# Minibinder mutations against a Youngiibacter transcription activator

The target was the transcription activator, effector binding protein, from Youngiibacter.

Target sequence: MAEISLKEIEEFPVLMIRRRTSLSGLKEAIGDGFMKIANYLEYLGESPGGAPYVAYYNNEMDDLDIEIGFPVVSPLPGQGTIHSSKVKAFTAVECLYKGPYSKFSEIYGEMMKWMEYHDLSPAGAYYETYLNSPGEIPESELLTLIRISVK

Starting binder sequence: HKMTVKEVVDELIDEQLDLINKVKDIDEAEELEDKYEDYIEEFLEENAEENDLDEDEVEHVREVGKDAMNIIIRQFFLRQ

This is the structural model for those sequences.
């Protein structure tokens, strides 16, 4: 069982792309976004400040409102669709999940039960940080940091 | 013998996870997306009076059930 806990997340600077996509375009949108930001960081001679993430701001499957990004150690200038921004401080229920992406429904279900037990409600934003890459390791070894913003 | 409102929510989420785990394809997932609110109302008809839930508690179960199912269904669609 993955451990679930309540965390106060300090704000951190990012390079990010905010866009709309349907469910069918989502995988490509995320891959394109990560590649563009990684290439831009390389062009700047900078390393990422942390693992890439996706934030989901709505549940409209035909019109998902997403943020695709990388943390940075210090603010960097944007370019084109890549924006210099920050993830503002927030409270989240957090789970460091080890395992296949096919089990995310169970993990989110357990996180919702945990939230109910602790009288917490979703605030509208969901973050997935991909700590390692699926093409390089077995699915059982994938690490995903899942955060549900709460109120 | 009688469940608290939190235990009722826990049971509802377990049933929702069972529903998504039986879904075999996108067509069945779309059907579940269309009907899950009816499922929540059927669940409440079976469980609210039996567990002495008041109107505020019933509305709480309904709201949490909708939030949970939206997240659960989204994850199924994202991983197709």
């Amino acid at each position: 069982m993955a451990e679930i806990s309540l965390k106060e997340i300090e704000e951190f600077p990012v390079l990010m792309i905010r866009r709309r996509t349907s469910l069918s375009g989502l995988k490509e949108a995320i891959g394109d976004g990560f590649m563009k930001i990684a290439n831009y960081l390389e062009y700047l001679g900078e390393s990422p400040g942390g693992a890439p993430y996706v934030a989901y701001y709505n549940n409209e499957m035909d019109d998902l409102d997403i943020e695709i990004g990388f943390p940075v150690v210090s603010p960097l200038p944007g370019q084109g669709t890549i924006h210099s921004s920050k993830v503002k401080a927030f409270t989240a229920v957090e789970c460091l999940y080890k395992g296949p992406y096919s089990k995310f429904s169970e993990i989110y279900g357990e996180m919702m039960k945990w939230m109910e037990y602790h009288d917490l409600s979703p605030a509208g934003a969901y973050y997935e940080t991909y700590l390692n890459s699926p093409g390089e390791i077995p699915e059982s070894e994938l690490l995903t940091l899942i955060r549900i913003s709460v109120k | 013998h009688k469940m608290t409102v939190k235990e009722v929510v826990d049971e509802l989420i377990d049933e929702q996870l069972d529903l998504i785990n039986k879904v075999k394809d996108i067509d069945e997932a779309e059907e579940l997306e269309d009907k899950y609110e009816d499922y929540i109302e059927e669940f409440l008809e079976e469980n609210a009076e039996e567990n002495d839930l008041d109107e505020d508690e019933v509305e709480h179960v309904r709201e949490v059930g909708k939030d949970a199912m939206n997240i659960i269904i989204r994850q199924f669609f994202l991983r197709q």

All structures were modelled, and every effect on binding came from a computed interface score rather than an experiment.

## Q80N

Q80N was predicted to leave binding about as it was in the starting design. Neither amide made a lasting target contact from this loop position at the binder's C-terminus, so the starting design remained the running best.

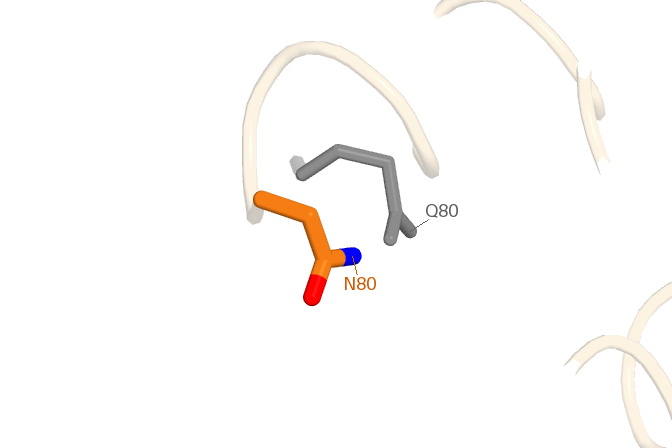
Q80N, with the old side chain in gray and the new one in orange; target residues, blue in close-ups, are too distant to be drawn here. Only one of the repeated predictions is pictured each time, with dashes for its possible hydrogen bonds; the text counts only contacts that most of the models share.

## D10K

The charge reversal D10K scored level with the running best and was not kept. In helix 1, D10 had formed a salt bridge with target K113. Lysine still lay against K113 but could not pair with it, suggesting that this bridge contributed little.

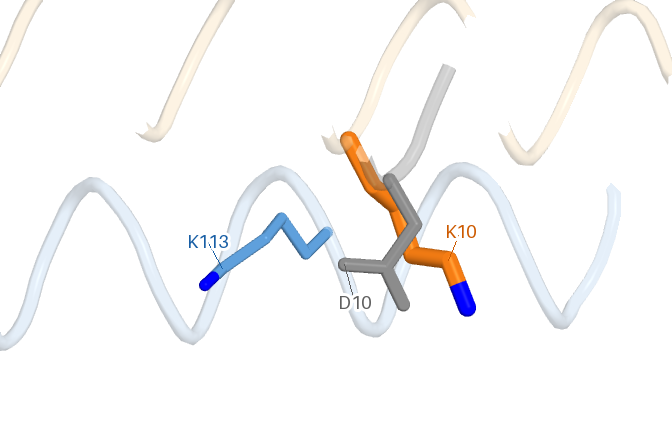
D10K beside target K113.

## D18I, I20L and D38E

Together, D18I, I20L and D38E made no appreciable difference to predicted binding and were dropped. Positions 18 in helix 1 and 38 in helix 2 had no stable target contact, and either side chain at 20 only grazed target S105. Binder R74 gained a hydrogen bond to the backbone of target N58, without evident benefit.

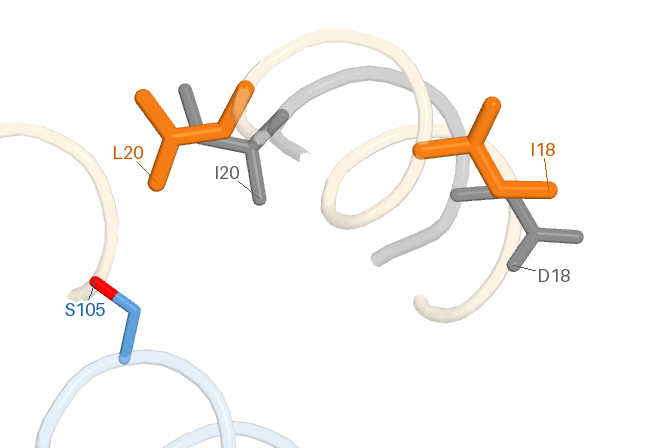
I20L and D18I, with target S105.

## K6R, D14R and R74Y

The design with K6R, D14R and R74Y was far inferior by the score and was discarded. In helix 1, K6 had formed a salt bridge with target D119 and a hydrogen bond to the backbone of target Y117, while D14 paired with target K113. In helix 3, R74 had touched target Y56 and hydrogen-bonded to target N59. The mutant could not be placed reliably on the target, so its contacts could not explain the loss or single out a mutation.

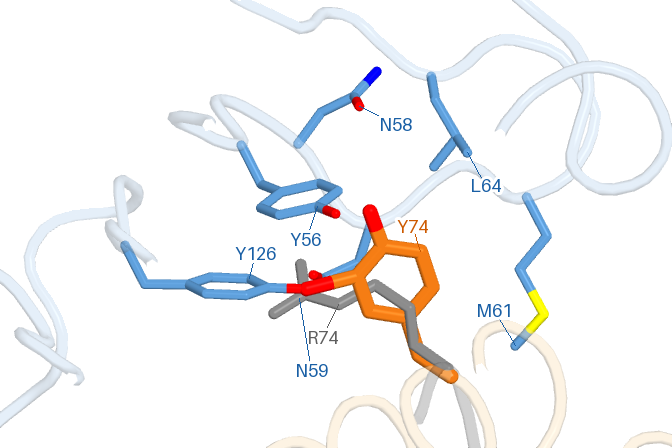
R74Y among target Y56, N58, N59, M61, L64 and Y126.

## F76N

Predicted binding held steady with F76N, which was not adopted. Both residues merely brushed target S105 from helix 3, so the ring probably added little to the interface. Binder R79 also lost its contact with target Y101 at no apparent cost.

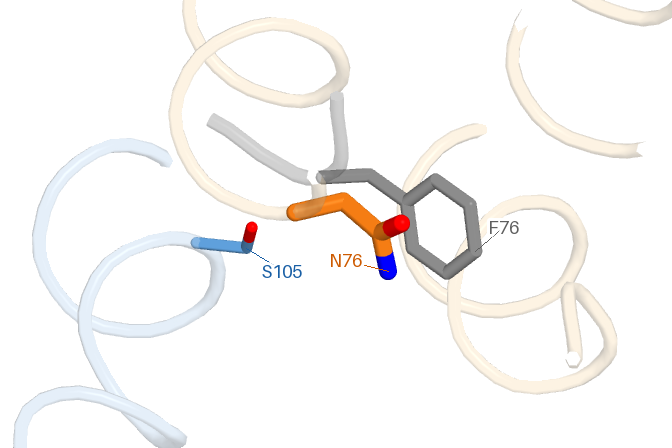
F76N near target S105.

## V9E, D10N and D14M

V9E, D10N and D14M were predicted to impair binding severely and were rejected. In helix 1, V9 had rested against target E116, and both aspartates had formed salt bridges with target K113. The mutant gave no trustworthy bound arrangement. Placing an acid beside E116 while removing the acidic partners of K113 may have been responsible, but these effects were not separated.

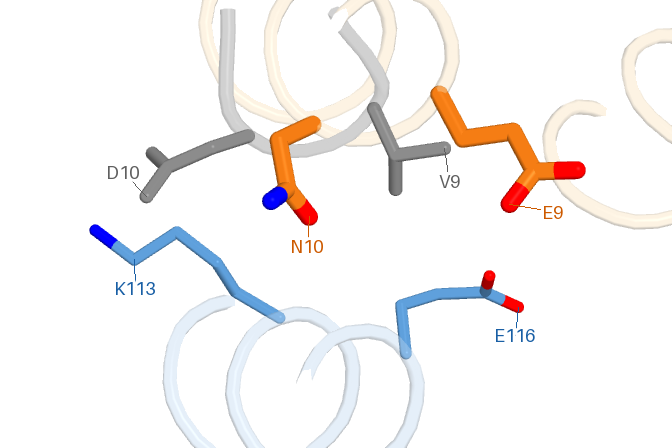
D10N and V9E, with target K113 and E116.

## V9I, I71N and I72V

Combining V9I, I71N and I72V gave a design much inferior to the running best by the score, and it was set aside. I9 still met target E116. In helix 3, N71 stayed against target Y108 and Y126, while V72 touched target S105 without the backbone hydrogen bond seen with I72. Binder D10 also lost its salt bridge to target K113. A polar amide plausibly suited the tyrosine rings less well than isoleucine had, although I71N was never tested alone.

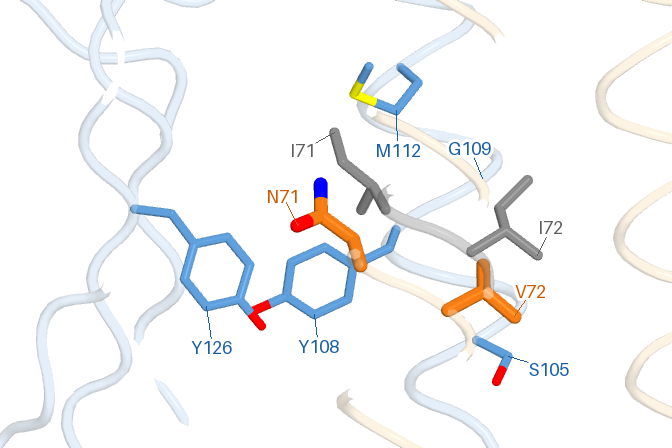
I71N and I72V, with target S105, Y108, G109, M112 and Y126.

## K6E, R74Y and R79T

A large impairment of binding was predicted for K6E, R74Y and R79T, so none was kept. E6 gave up the lysine's links to target Y117 and D119 and put negative charge near target E116. Y74 lay against target N59, M61 and L64, without the arginine's Y56 contact or hydrogen bond to N59. T79 still touched target Y101 and F104 and added S102, but lost the salt bridge to target E128. Any of these changes could have contributed, and new contacts from binder F76 and F77 did not compensate.

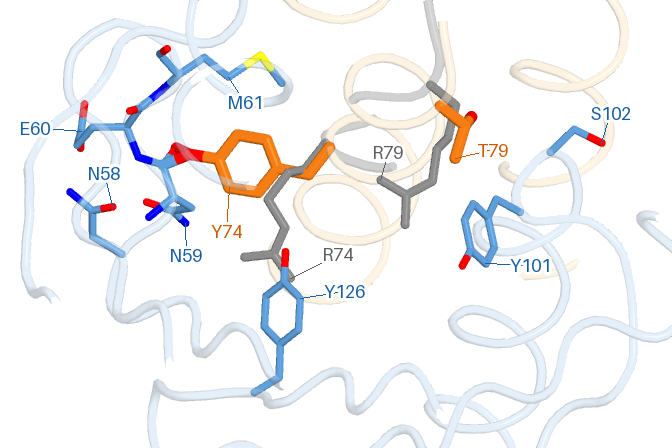
R74Y and R79T, with target residues including N59, M61, Y101 and S102.

## I20V

I20V was about equal to the running best by the score and was not retained. Like isoleucine and leucine, valine only skimmed target S105 from helix 1. Elsewhere, binder D67 reached target P122 and binder R74 bonded to the backbone of target N58, with no clear gain.

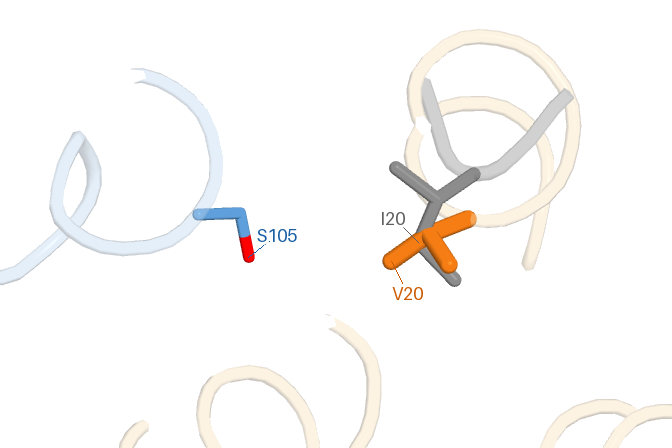
I20V near target S105.

## F77Y

F77Y had little predicted effect on binding, leaving the starting design as the running best. Either ring leaned on target L23 from helix 3, so the added hydroxyl seemed to be tolerated. The salt bridge between binder D10 and target K113 disappeared, again suggesting that it was dispensable.

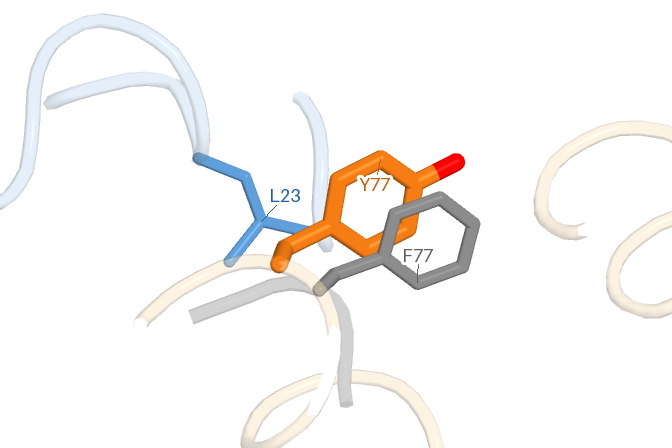
F77Y beside target L23.

## D10S, D67E and R79Y

D10S, D67E and R79Y were predicted to improve binding, and this design became the running best. S10 stayed against target K113 without a salt bridge. In helix 3, D67 had scarcely reached target M112 and P122, whereas the longer E67 settled against both and hydrogen-bonded to target Y126. Y79 gave up the arginine's salt bridge to target E128 but set a ring against target Y101 and F104. Binder K6 also gained packing against target Y117.

The glutamate's reach and the aromatic contact at 79 were both plausible sources of the gain, but no design isolated either.

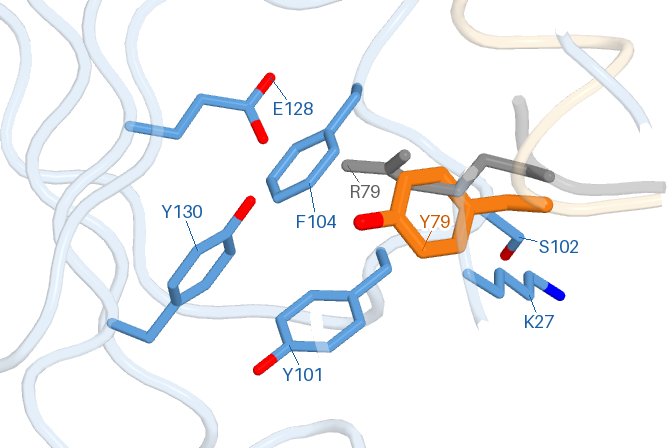
R79Y among target K27, Y101, S102, F104, E128 and Y130.

## L19G

Made on the new running best, L19G left the score essentially unchanged and was not carried forward. Neither residue engaged the target steadily from this helix 1 position. A hydrogen bond appeared between binder N21 and target E106 but brought no evident advantage.

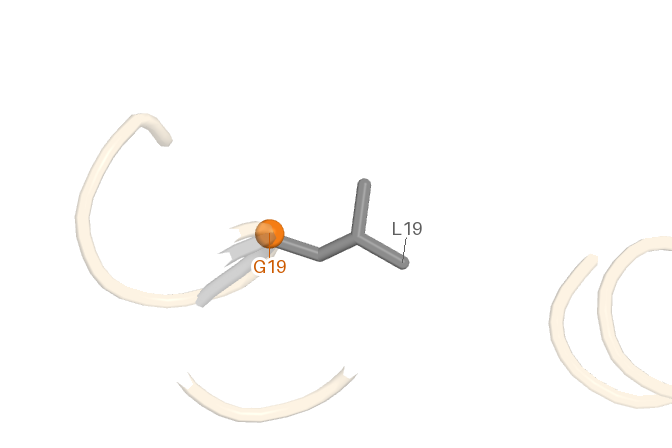
L19G, with no target residue near enough to be drawn.

## D27E

D27E was neutral for predicted binding and was not kept. It lengthened an acidic side chain in helix 2, at a site with no persistent target contact before or after.

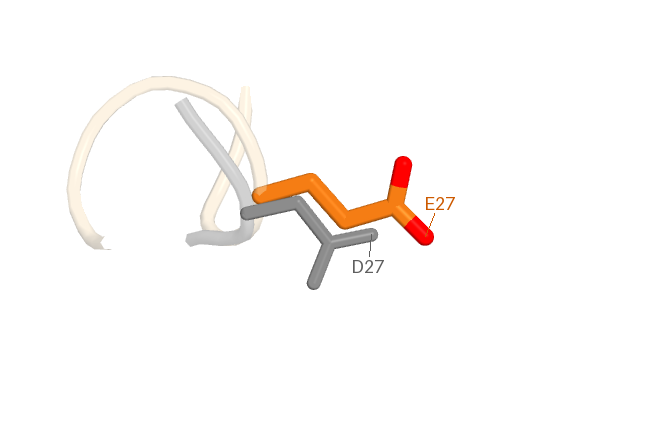
D27E, with no target residue within drawing range.

## I73V, Q75T and L78A

The design carrying I73V, Q75T and L78A scored on a par with the running best and did not replace it. All three mutations shortened helix 3 side chains. V73 still met target M61, but A78 hardly reached target L26 and K27, where leucine had rested. T75 stayed against target F104, S105 and Y108 while losing the hydrogen bond to target E128. Binder Y79 picked up a hydrogen bond to E128, which may have offset the losses.

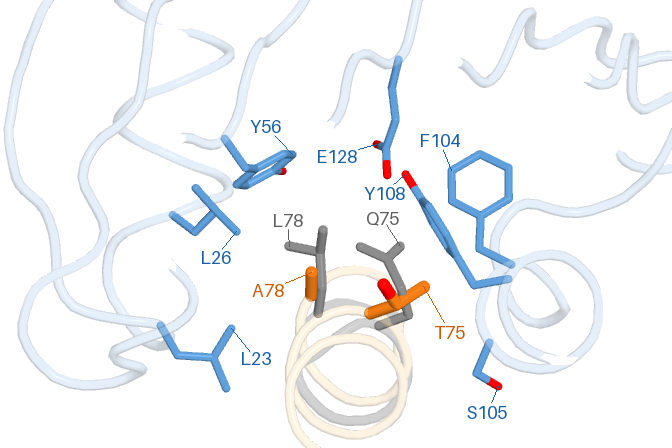
Q75T and L78A, with target residues including L26, F104, S105, Y108 and E128.

## I72F

I72F was superior by the score and joined D10S, D67E and R79Y in the running best. I72 had been linked to target S105 by a backbone hydrogen bond, whereas phenylalanine spread across S105, Y108 and G109 on the target helix. Glycine has no side chain, so G109 probably left room that the larger ring could fill. Binder L17 also gained contact with target S105. The improvement came even though binder K6 lost its packing against target Y117 and binder R74 its hydrogen bond to target N59.

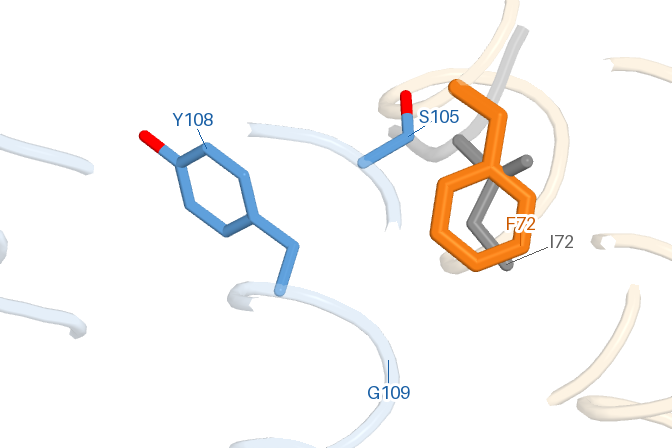
I72F beside target S105, Y108 and G109.

## N21D, Y39V and K66R

No real change in binding was predicted for N21D, Y39V and K66R, and they were left out. N21 had made glancing contact with target E106 from helix 1, and D21 put a like charge near it, apparently too peripherally to matter. Positions 39 in helix 2 and 66 in helix 3 had no regular target partner.

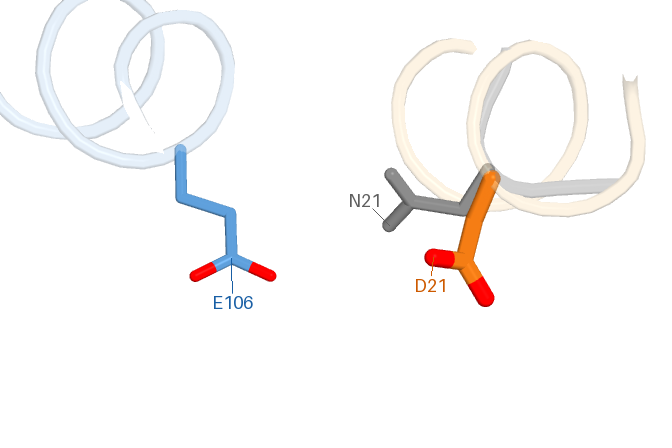
N21D near target E106.

## Q75S

Q75S roughly matched the running best by the score and was not adopted. Glutamine had lain against target F104 and Y108 and hydrogen-bonded to target E128; serine lost that bond and only brushed the surface. Binder R74 and L78 also lost contact with target L26 and I30, respectively, while binder D14 no longer sat near the like charge of target E110. As with threonine, the result suggested that the glutamine was not essential.

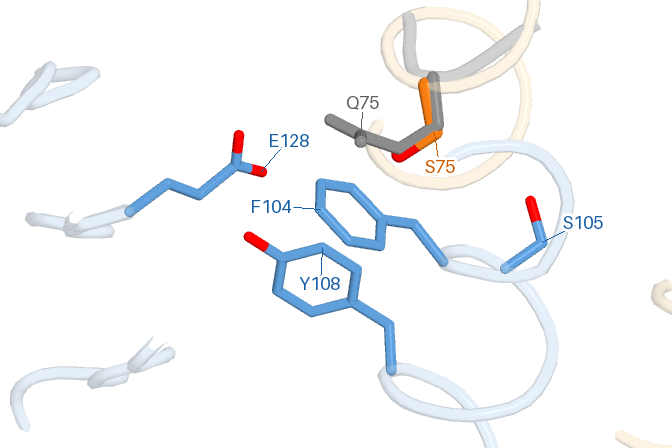
Q75S among target F104, S105, Y108 and E128.

## N70D, F72V and Y79F

N70D, F72V and Y79F, all in helix 3, were predicted to impair binding greatly and were discarded. D70 kept the contacts with target N59 and M61 but added a charge. V72 touched target S105 and regained the backbone hydrogen bond, yet no longer covered target Y108 and G109. F79 stayed among the target's aromatic residues but lacked the hydroxyl through which Y79 bonded to target E128 and Y130 in the running best. Losing the ring at 72 probably contributed, given the I72F result, but each mutation's share was unresolved.

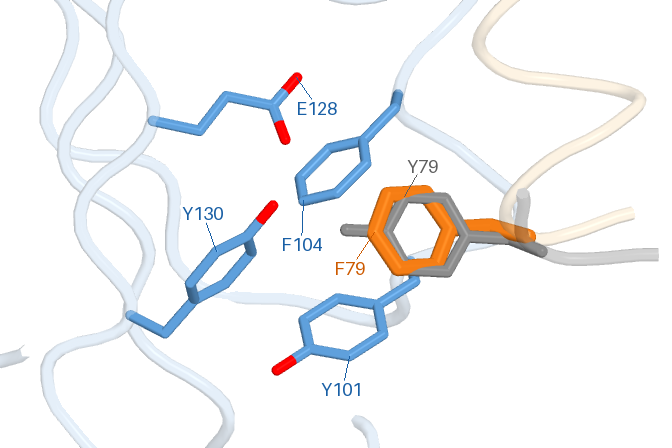
Y79F among target Y101, F104, E128 and Y130.

## R74A

By the score, R74A was inferior to the running best, and it was not kept. From helix 3, arginine had stretched across target L23, L26, Y56 and M61, whereas alanine reached only M61. Because the hydrogen bond to target N59 was already absent, the cost most likely reflected lost packing by the long side chain. Renewed contact between binder K6 and target Y117 did not make up for it.

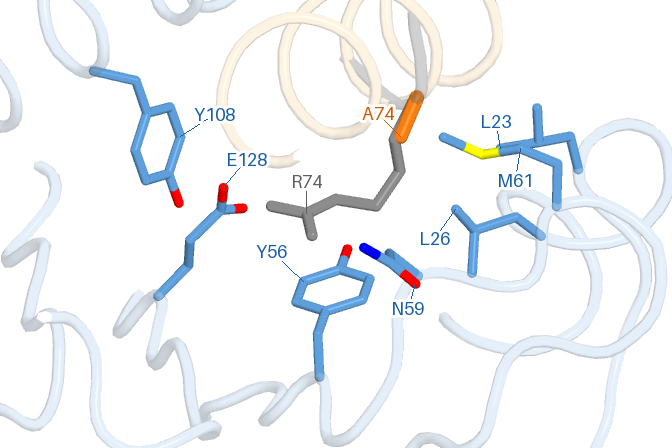
R74A, with target residues including L23, L26, Y56, N59 and M61.

## The resulting binder

The best design overall carried D10S, D67E, I72F and R79Y. It was superior to the starting design by the score, and its interface was modelled with confidence.

Final binder sequence: HKMTVKEVVSELIDEQLDLINKVKDIDEAEELEDKYEDYIEEFLEENAEENDLDEDEVEHVREVGKEAMNIFIRQFFLYQ

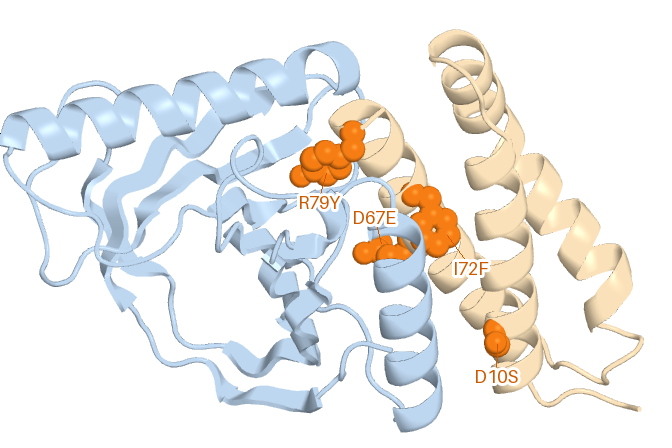
The whole final complex, with the target in pale blue, the binder in pale orange and the side chains from D10S, D67E, I72F and R79Y as orange spheres.

## What the predictions favored

Binder helix 3 carried most of the interface. Single mutations supported an aromatic ring at 72, over target S105, Y108 and G109, and a long arginine at 74, across target L23, L26, Y56 and M61. Evidence from combined mutations, and so less certain, favored hydrophobic isoleucine at 71 against target Y108 and Y126, glutamate at 67 reaching target Y126, and tyrosine at 79, with its ring on target Y101 and F104 and its hydroxyl toward target E128 and Y130.

In helix 1, the favored design retained lysine at 6 near target D119, valine at 9 against target E116, and aspartate at 14 paired with target K113, though none was varied alone. Binder I13 lay against target G109, M112 and K113 and went untested. Binder positions 10, 20 and 75 to 77 tolerated the single substitutions tried, and mutations away from the interface brought no gain.

The predictions argued against small side chains at binder positions 72 and 74. More tentatively, they disfavored a polar residue at 71, tyrosine at 74, acids at 6 or 9 beside target E116, and leaving target K113 without an acidic partner.